# Fitting a minibinder to a Novosphingobium acetyltransferase

The target was an acetyltransferase from Novosphingobium, or possibly one domain of it. The site lay mainly along target residues 11 to 31, a run of short strands and loops, where a 71-residue minibinder paired its backbone with the target's.

Target sequence: MPYIGTGVTNTNNIILGVNTWLGTDVTILGNVTIGHGCVVGAGSLVTKSAPPFSLLVGSPARVIKRYDMLSQSWRPIAEFTPEMEAMLPDEDSYLATLQKNKPHLFMSYDAAGKCRGDLP

Starting binder: EKDRLPFFARDVYIGKNVRIIFDPQVTGNASKEDIERYVRESIRPPSEKGKLSVEIEKLPGGKLSIRITVQ

All structures and outcomes here were computed, and none was confirmed by experiment. Each design was made from the best design so far and compared with it. Residues belong to the binder unless marked as the target's.

## The first two strands and the adjoining turn

The first design was F8→V + Y13→P + I14→V. F8 had paired its backbone with target I14 and L16 and rested on target I15. Y13 had paired with target T20 and L22 and covered target W21, while binder I14 touched target L22. The variant was predicted to perform worse than the starting binder. V8 lost target I15, and V14 kept target L22. P13 lay against target N19, T20 and W21 but gave up the T20 hydrogen bond, as might be expected of a residue with no amide hydrogen. No single replacement could be blamed.

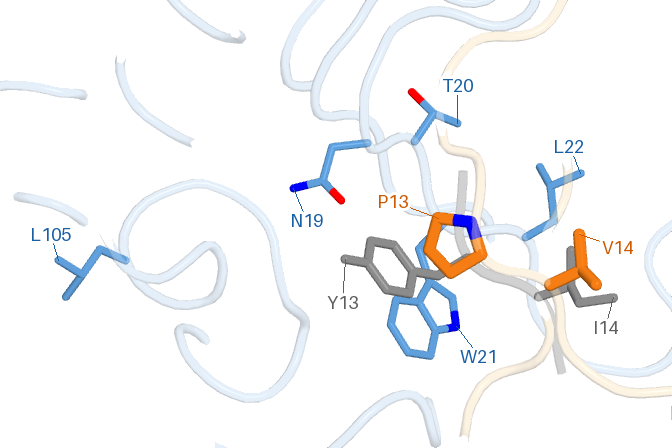
Y13→P and I14→V near target N19, T20, W21 and L22, with old side chains gray, new ones orange and target residues blue. Dashes in these pictures mark polar contacts in a single prediction; only those that persist from model to model count as bonds in the text.

Next came Y13→P + K16→P + I20→L. Y13 had covered target W21, the backbone of K16 had bonded to target T24 and D25, and I20 had touched target I14 and I28. This binder was predicted to underperform the starting one. P13 again lost the bond to target T20, while P16 and L20 preserved the old contacts. The binder shifted, however, parting F7 from target L16, perhaps because the prolines constrained its backbone.

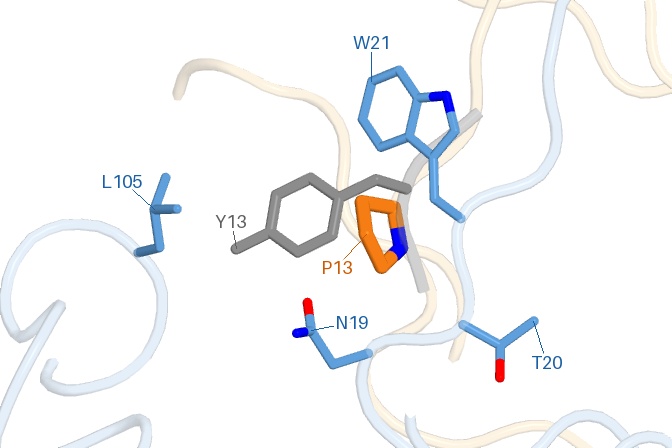
Y13→P beside target N19, T20 and W21.

K16→P + P24→G altered both the turn bonded to target T24 and D25 and a proline that only grazed target N12. In the model, this left the binder far worse at binding. P16 lost target D25, and P6 and R10 lost backbone bonds as the binder moved. Stiffening one loop while loosening another may have disturbed the strand alignment.

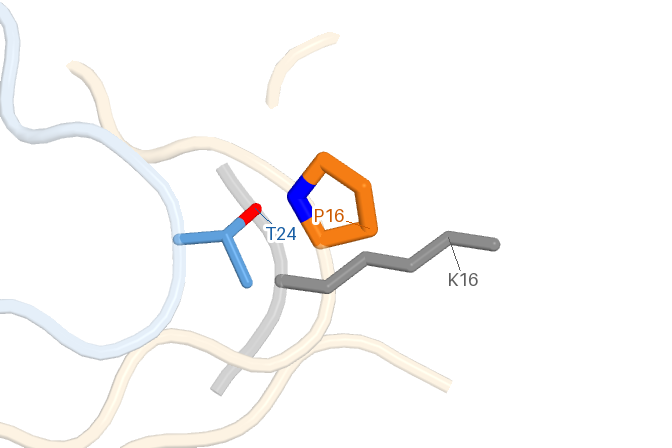
K16→P near target T24, with the old binder laid onto the new pose.

F8→V + K16→P replaced the ring on target I15 and, again, the lysine by target T24 and D25. With this pair, predicted binding appeared diminished. Both new residues kept the old contacts, but P6, F7 and I20 lost contacts in a shifted pose. P16 was a recurring suspect, though it was never tested alone.

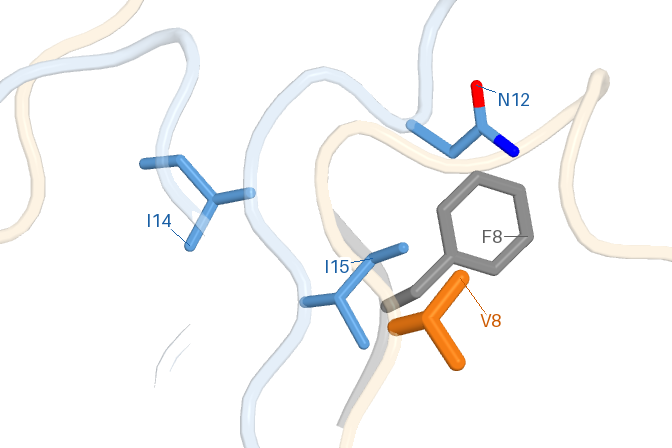
F8→V near target N12, I14 and I15, with the old binder laid onto the new pose.

## The faces of the first and third strands

In F7→Y + K16→V + S42→D, the outgoing F7 had lain on target I14 and L16, K16 had bonded to target T24 and D25, and S42 had no stable contact. Against the target, the variant performed far worse in prediction. The model could not place it reliably, so there were no contacts to explain the drop.

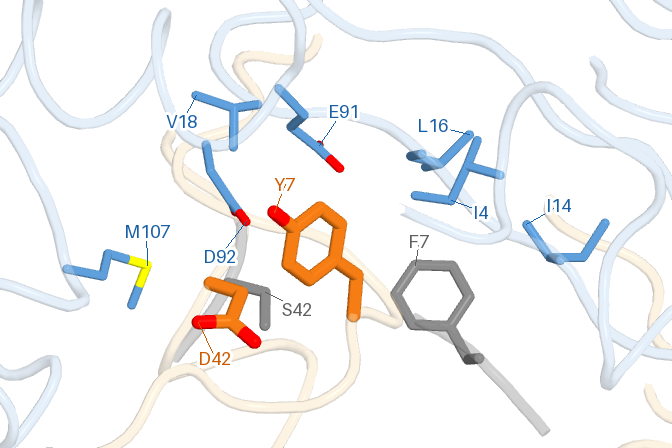
F7→Y and S42→D near target I14, L16, E91 and D92, with the variant laid onto the earlier design's pose.

F7→Y + S42→T revisited the ring on target I14 and L16 and the noncontacting helix serine. The binder was predicted to underperform the best design so far. Y7 had no lasting contact, T42 merely brushed target L16, and P6 and F8 lost their backbone pairing. Tyrosine's hydroxyl may have suited this greasy patch poorly, since burying a polar group without a partner is costly.

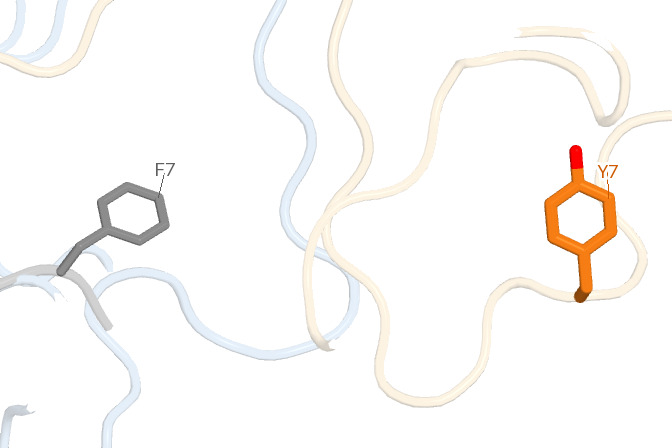
F7→Y, with the old binder laid onto the new pose and no target residue close enough to be drawn.

R19→W + R44→S removed two arginines. R19 had paired with target V26 and I28 through its backbone, and R44 had grazed target L105. The modelled binder became far worse at binding. W19 kept the pairing and reached target T27, while S44 made no stable contact. Elsewhere, F7 lost target L16 and I20 lost target I28, suggesting that the added ring did not repay the loss of established hydrophobic packing.

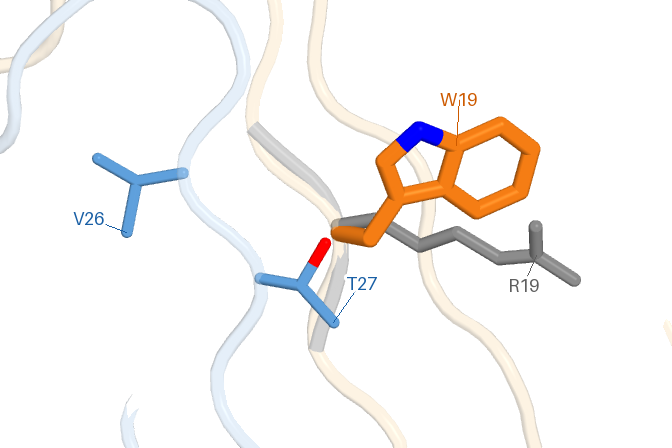
R19→W beside target V26 and T27.

F7→L + I20→L changed the residues lying on target I14 and L16 and on target I14 and I28, respectively. In their presence, predicted binding appeared enhanced, and both were carried forward. The leucines kept those partners, and the binder settled so that L5 and P6 gained hydrogen bonds to target N12 and N13, although R10 lost its salt bridge to target D92. Leucine may have fitted this aliphatic surface more comfortably. L20 had also appeared in a losing design, and neither leucine was tested alone.

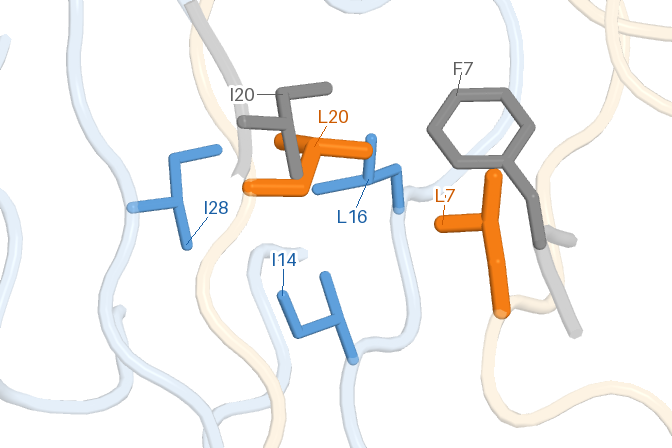
F7→L and I20→L against target I14, L16 and I28.

## The loops and their neighboring strands

The next design was D23→P + P46→M. By then D23 touched target N13 and bonded to it through the backbone, while P46 had no stable contact. The variant was predicted to perform better than the best design so far, and both replacements were kept. P23 lost the hydrogen bond but nestled against target N13 and G30, and M46 reached target W21. Methionine's flexible, nonpolar chain suits an aromatic ring, and proline may have steadied the loop; either could have helped.

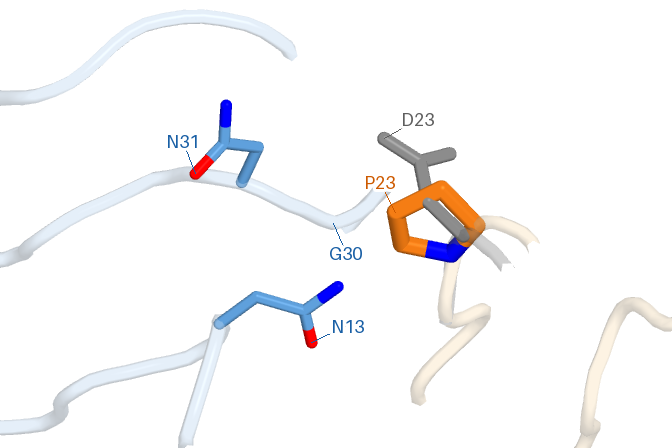
D23→P beside target N13, G30 and N31.

L7→E + F22→Y replaced the leucine on target I14 and L16 and the ring on target N13 and I14. This binder was expected to underperform the best design so far. Y22 added contacts with target I4 and G5, but E7 lost its hold and P6 came unpaired. A charge probably fitted the hydrophobic patch badly, which may have masked any benefit from Y22.

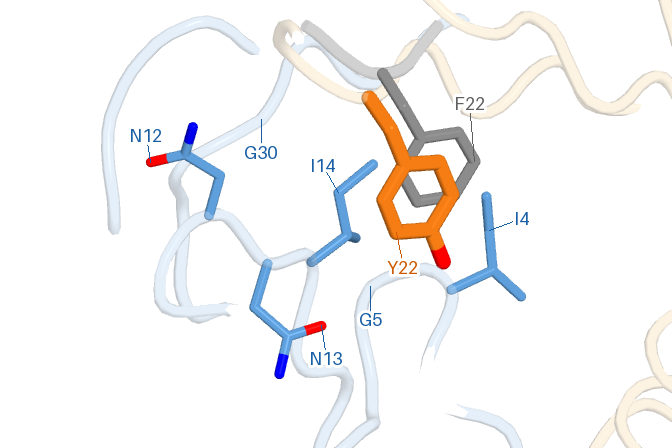
F22→Y among target I4, G5, N13 and I14.

F8→V + Y13→P + Q25→P followed. F8 had touched target N12 and I15, Y13 had touched target W21 and P103, and Q25 had no stable partner. In the model, the binder became better at binding, and all three were carried forward. V8 kept the old contacts, and P13 lay on target N19 and W21 while still bonding to target L22. The backbone of P25 bonded to target N13, and T27 settled on target T11 and N12. Since V8 and P13 had appeared in losing designs, the gain may have come from P25 organizing its loop, or from the changed background.

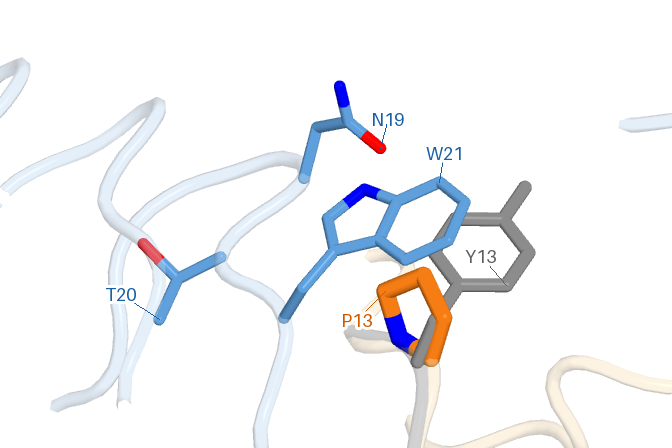
Y13→P beside target N19, T20 and W21, with the old binder laid onto the new pose.

## Side chains along the paired strands

In V12→P + F22→V, the outgoing valine had bridged target L16 and L22, and the phenylalanine had covered target N13 and I14. With these replacements, predicted binding appeared greatly diminished. P12 touched only target L16, V22 scarcely reached its neighbors, and the binder shifted. Both positions probably covered too little of the hydrophobic surface.

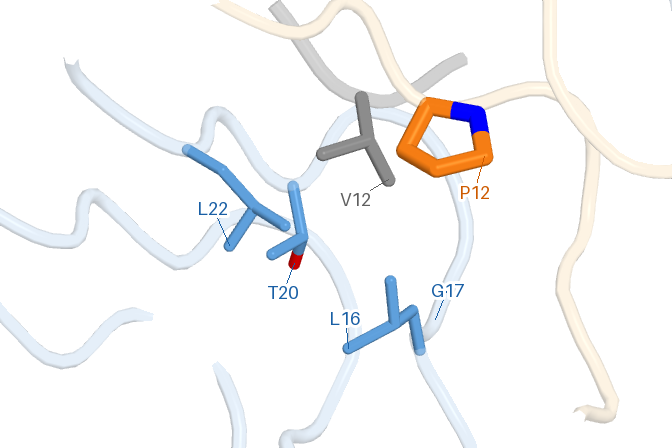
V12→P near target L16, T20 and L22.

I21→K + L52→F changed an isoleucine that had rested on target L29 and paired with target I28 and G30, along with a leucine lacking stable target contact. The variant was predicted to perform far worse. K21 kept those contacts and added target T27, and F52 stayed off the target, yet P6 and P25 lost their bonds to target N13. Local contacts did not explain this; losing isoleucine's strand-favoring shape or crowding the binder's own fold were possible causes.

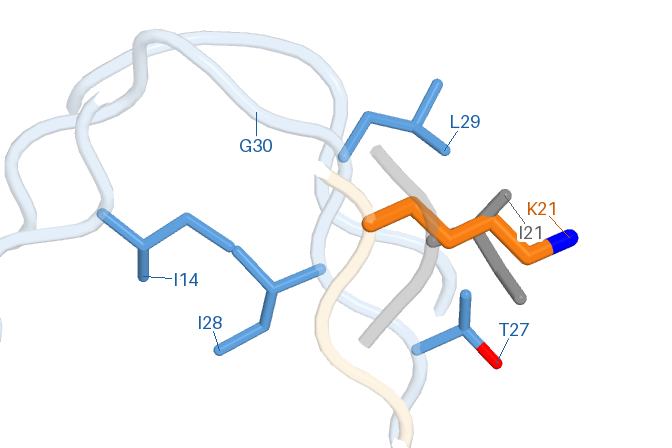
I21→K beside target T27, I28, L29 and G30.

Next was V8→E + R10→K + R40→K. V8 had paired with target I14 and L16 and touched target N12 and I15. R10 had rested on target V18 and L95 and bonded to target N19, while R40 had no stable contact. The binder was predicted to fall far short of the best design so far. In the altered pose, E8 touched target W21 instead, K10 only brushed target L105, and K40 still had no partner. The first strand had apparently left its place, perhaps because of the charge at position 8.

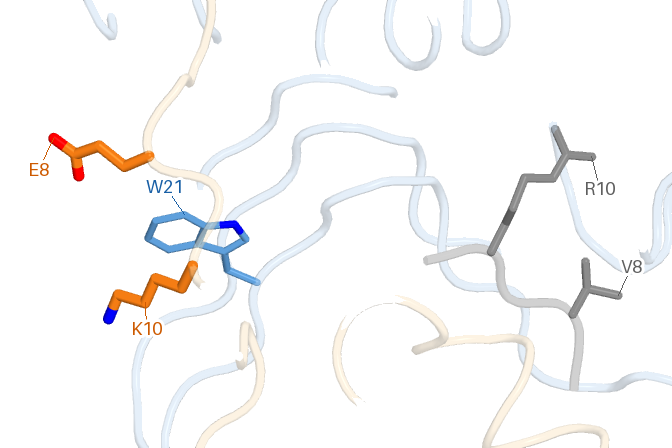
V8→E and R10→K with target W21, the old binder laid onto the new pose.

P6→R + I21→V replaced the proline paired with target N13 and I14 and the isoleucine on target L29. This left the modelled binder far worse at binding. V21 kept the old contacts, while R6 bonded to target I4 and paired with target N12 and I14. L7 lost target L16, and R10 lost target L95. Proline's rigidity may have helped position the start of the strand, though V21 could also have contributed.

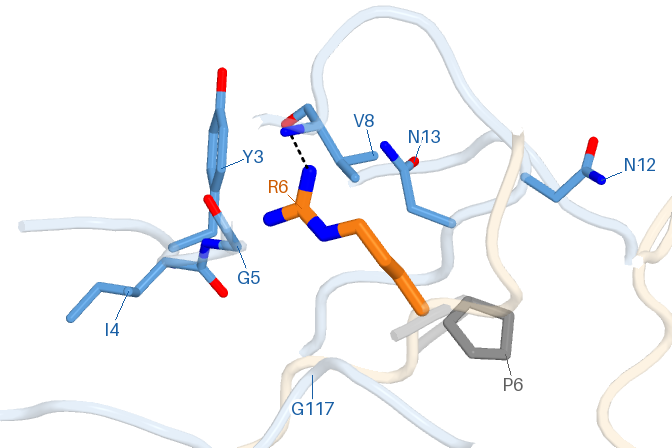
P6→R near target I4, G5, N12 and N13.

L7→E + P13→M altered the leucine on target I14 and L16 and the proline on target N19 and W21. In their presence, computed binding appeared much weaker. M13 restored the backbone bond to target T20 and still touched target W21, but E7 again had no stable contact and P6 again came unpaired. The repeat strengthened the inference that position 7 needed a nonpolar side chain.

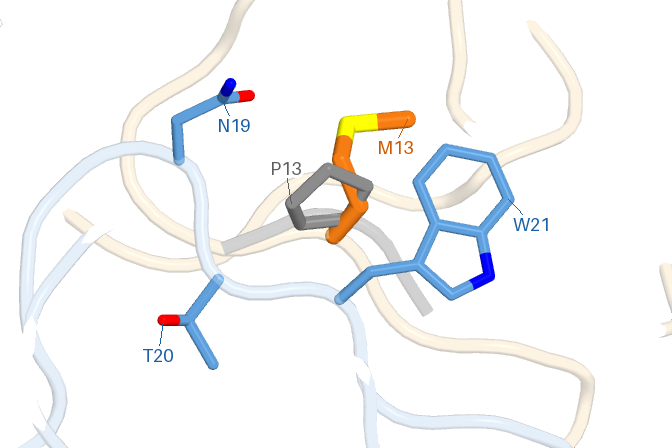
P13→M beside target N19, T20 and W21.

V12→A + E41→S changed the valine spanning target L16 and L22 and a helix residue without stable target contact. Against the target, the variant was predicted to perform far worse. S41 found no partner, and A12, like P12 before it, reached target L16 but not L22. R10 gained a salt bridge to target E91, which apparently did not compensate. Valine's branching was probably needed to span both leucines.

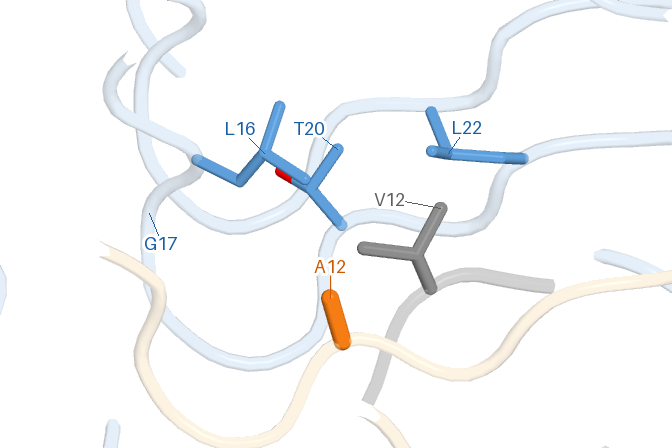
V12→A near target L16, T20 and L22.

V18→W + M46→Y put aromatic rings in place of the valine on target L22 and the methionine on target W21. The binder was predicted to underperform the best design so far by a wide margin. No reliable complex emerged, so contacts offered no explanation, although tryptophan may simply have been too bulky for a valine's place.

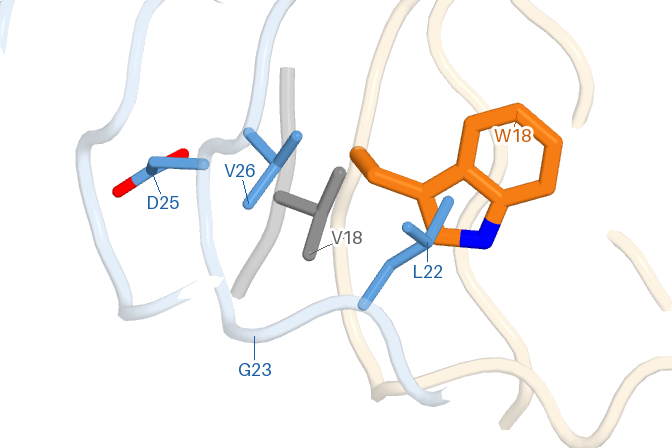
V18→W near target L22, G23, D25 and V26.

## The whole interface

The best design overall carried F7→L + F8→V + Y13→P + I20→L + D23→P + Q25→P + P46→M. It was predicted to bind far better than the starting binder, with a confidently modelled interface.

Final binder: EKDRLPLVARDVPIGKNVRLIFPPPVTGNASKEDIERYVRESIRPMSEKGKLSVEIEKLPGGKLSIRITVQ

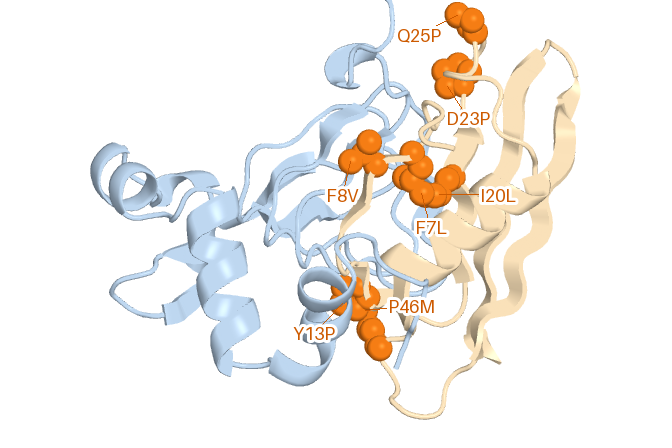
The final complex, with the target pale blue, the binder pale orange and the side chains that differ from the start as orange spheres.

The predictions favored a binder whose strands paired with the target's backbone from N13 to G30 and covered its hydrophobic side chains. That meant leucine at position 7 on target I14 and L16, valine at 12 between target L16 and L22, and modest aliphatic residues at 8, 14, 18, 20 and 21. R10 rested on target V18 and L95, and F22 on target N13 and I14. P13 and M46 supplied nonpolar contacts to target W21, while prolines at 6, 23 and 25 held the loops near target N13 and G30.

The predictions disfavored designs with polar or charged groups at 7, 8 or 21, alanine or proline at 12, tryptophan at 18 or 19, or a replacement for P6 or K16. Because replacements always came in groups, these preferences remained inferences. Across the series, a new local contact seldom made up for losing the first strand's pairing and packing.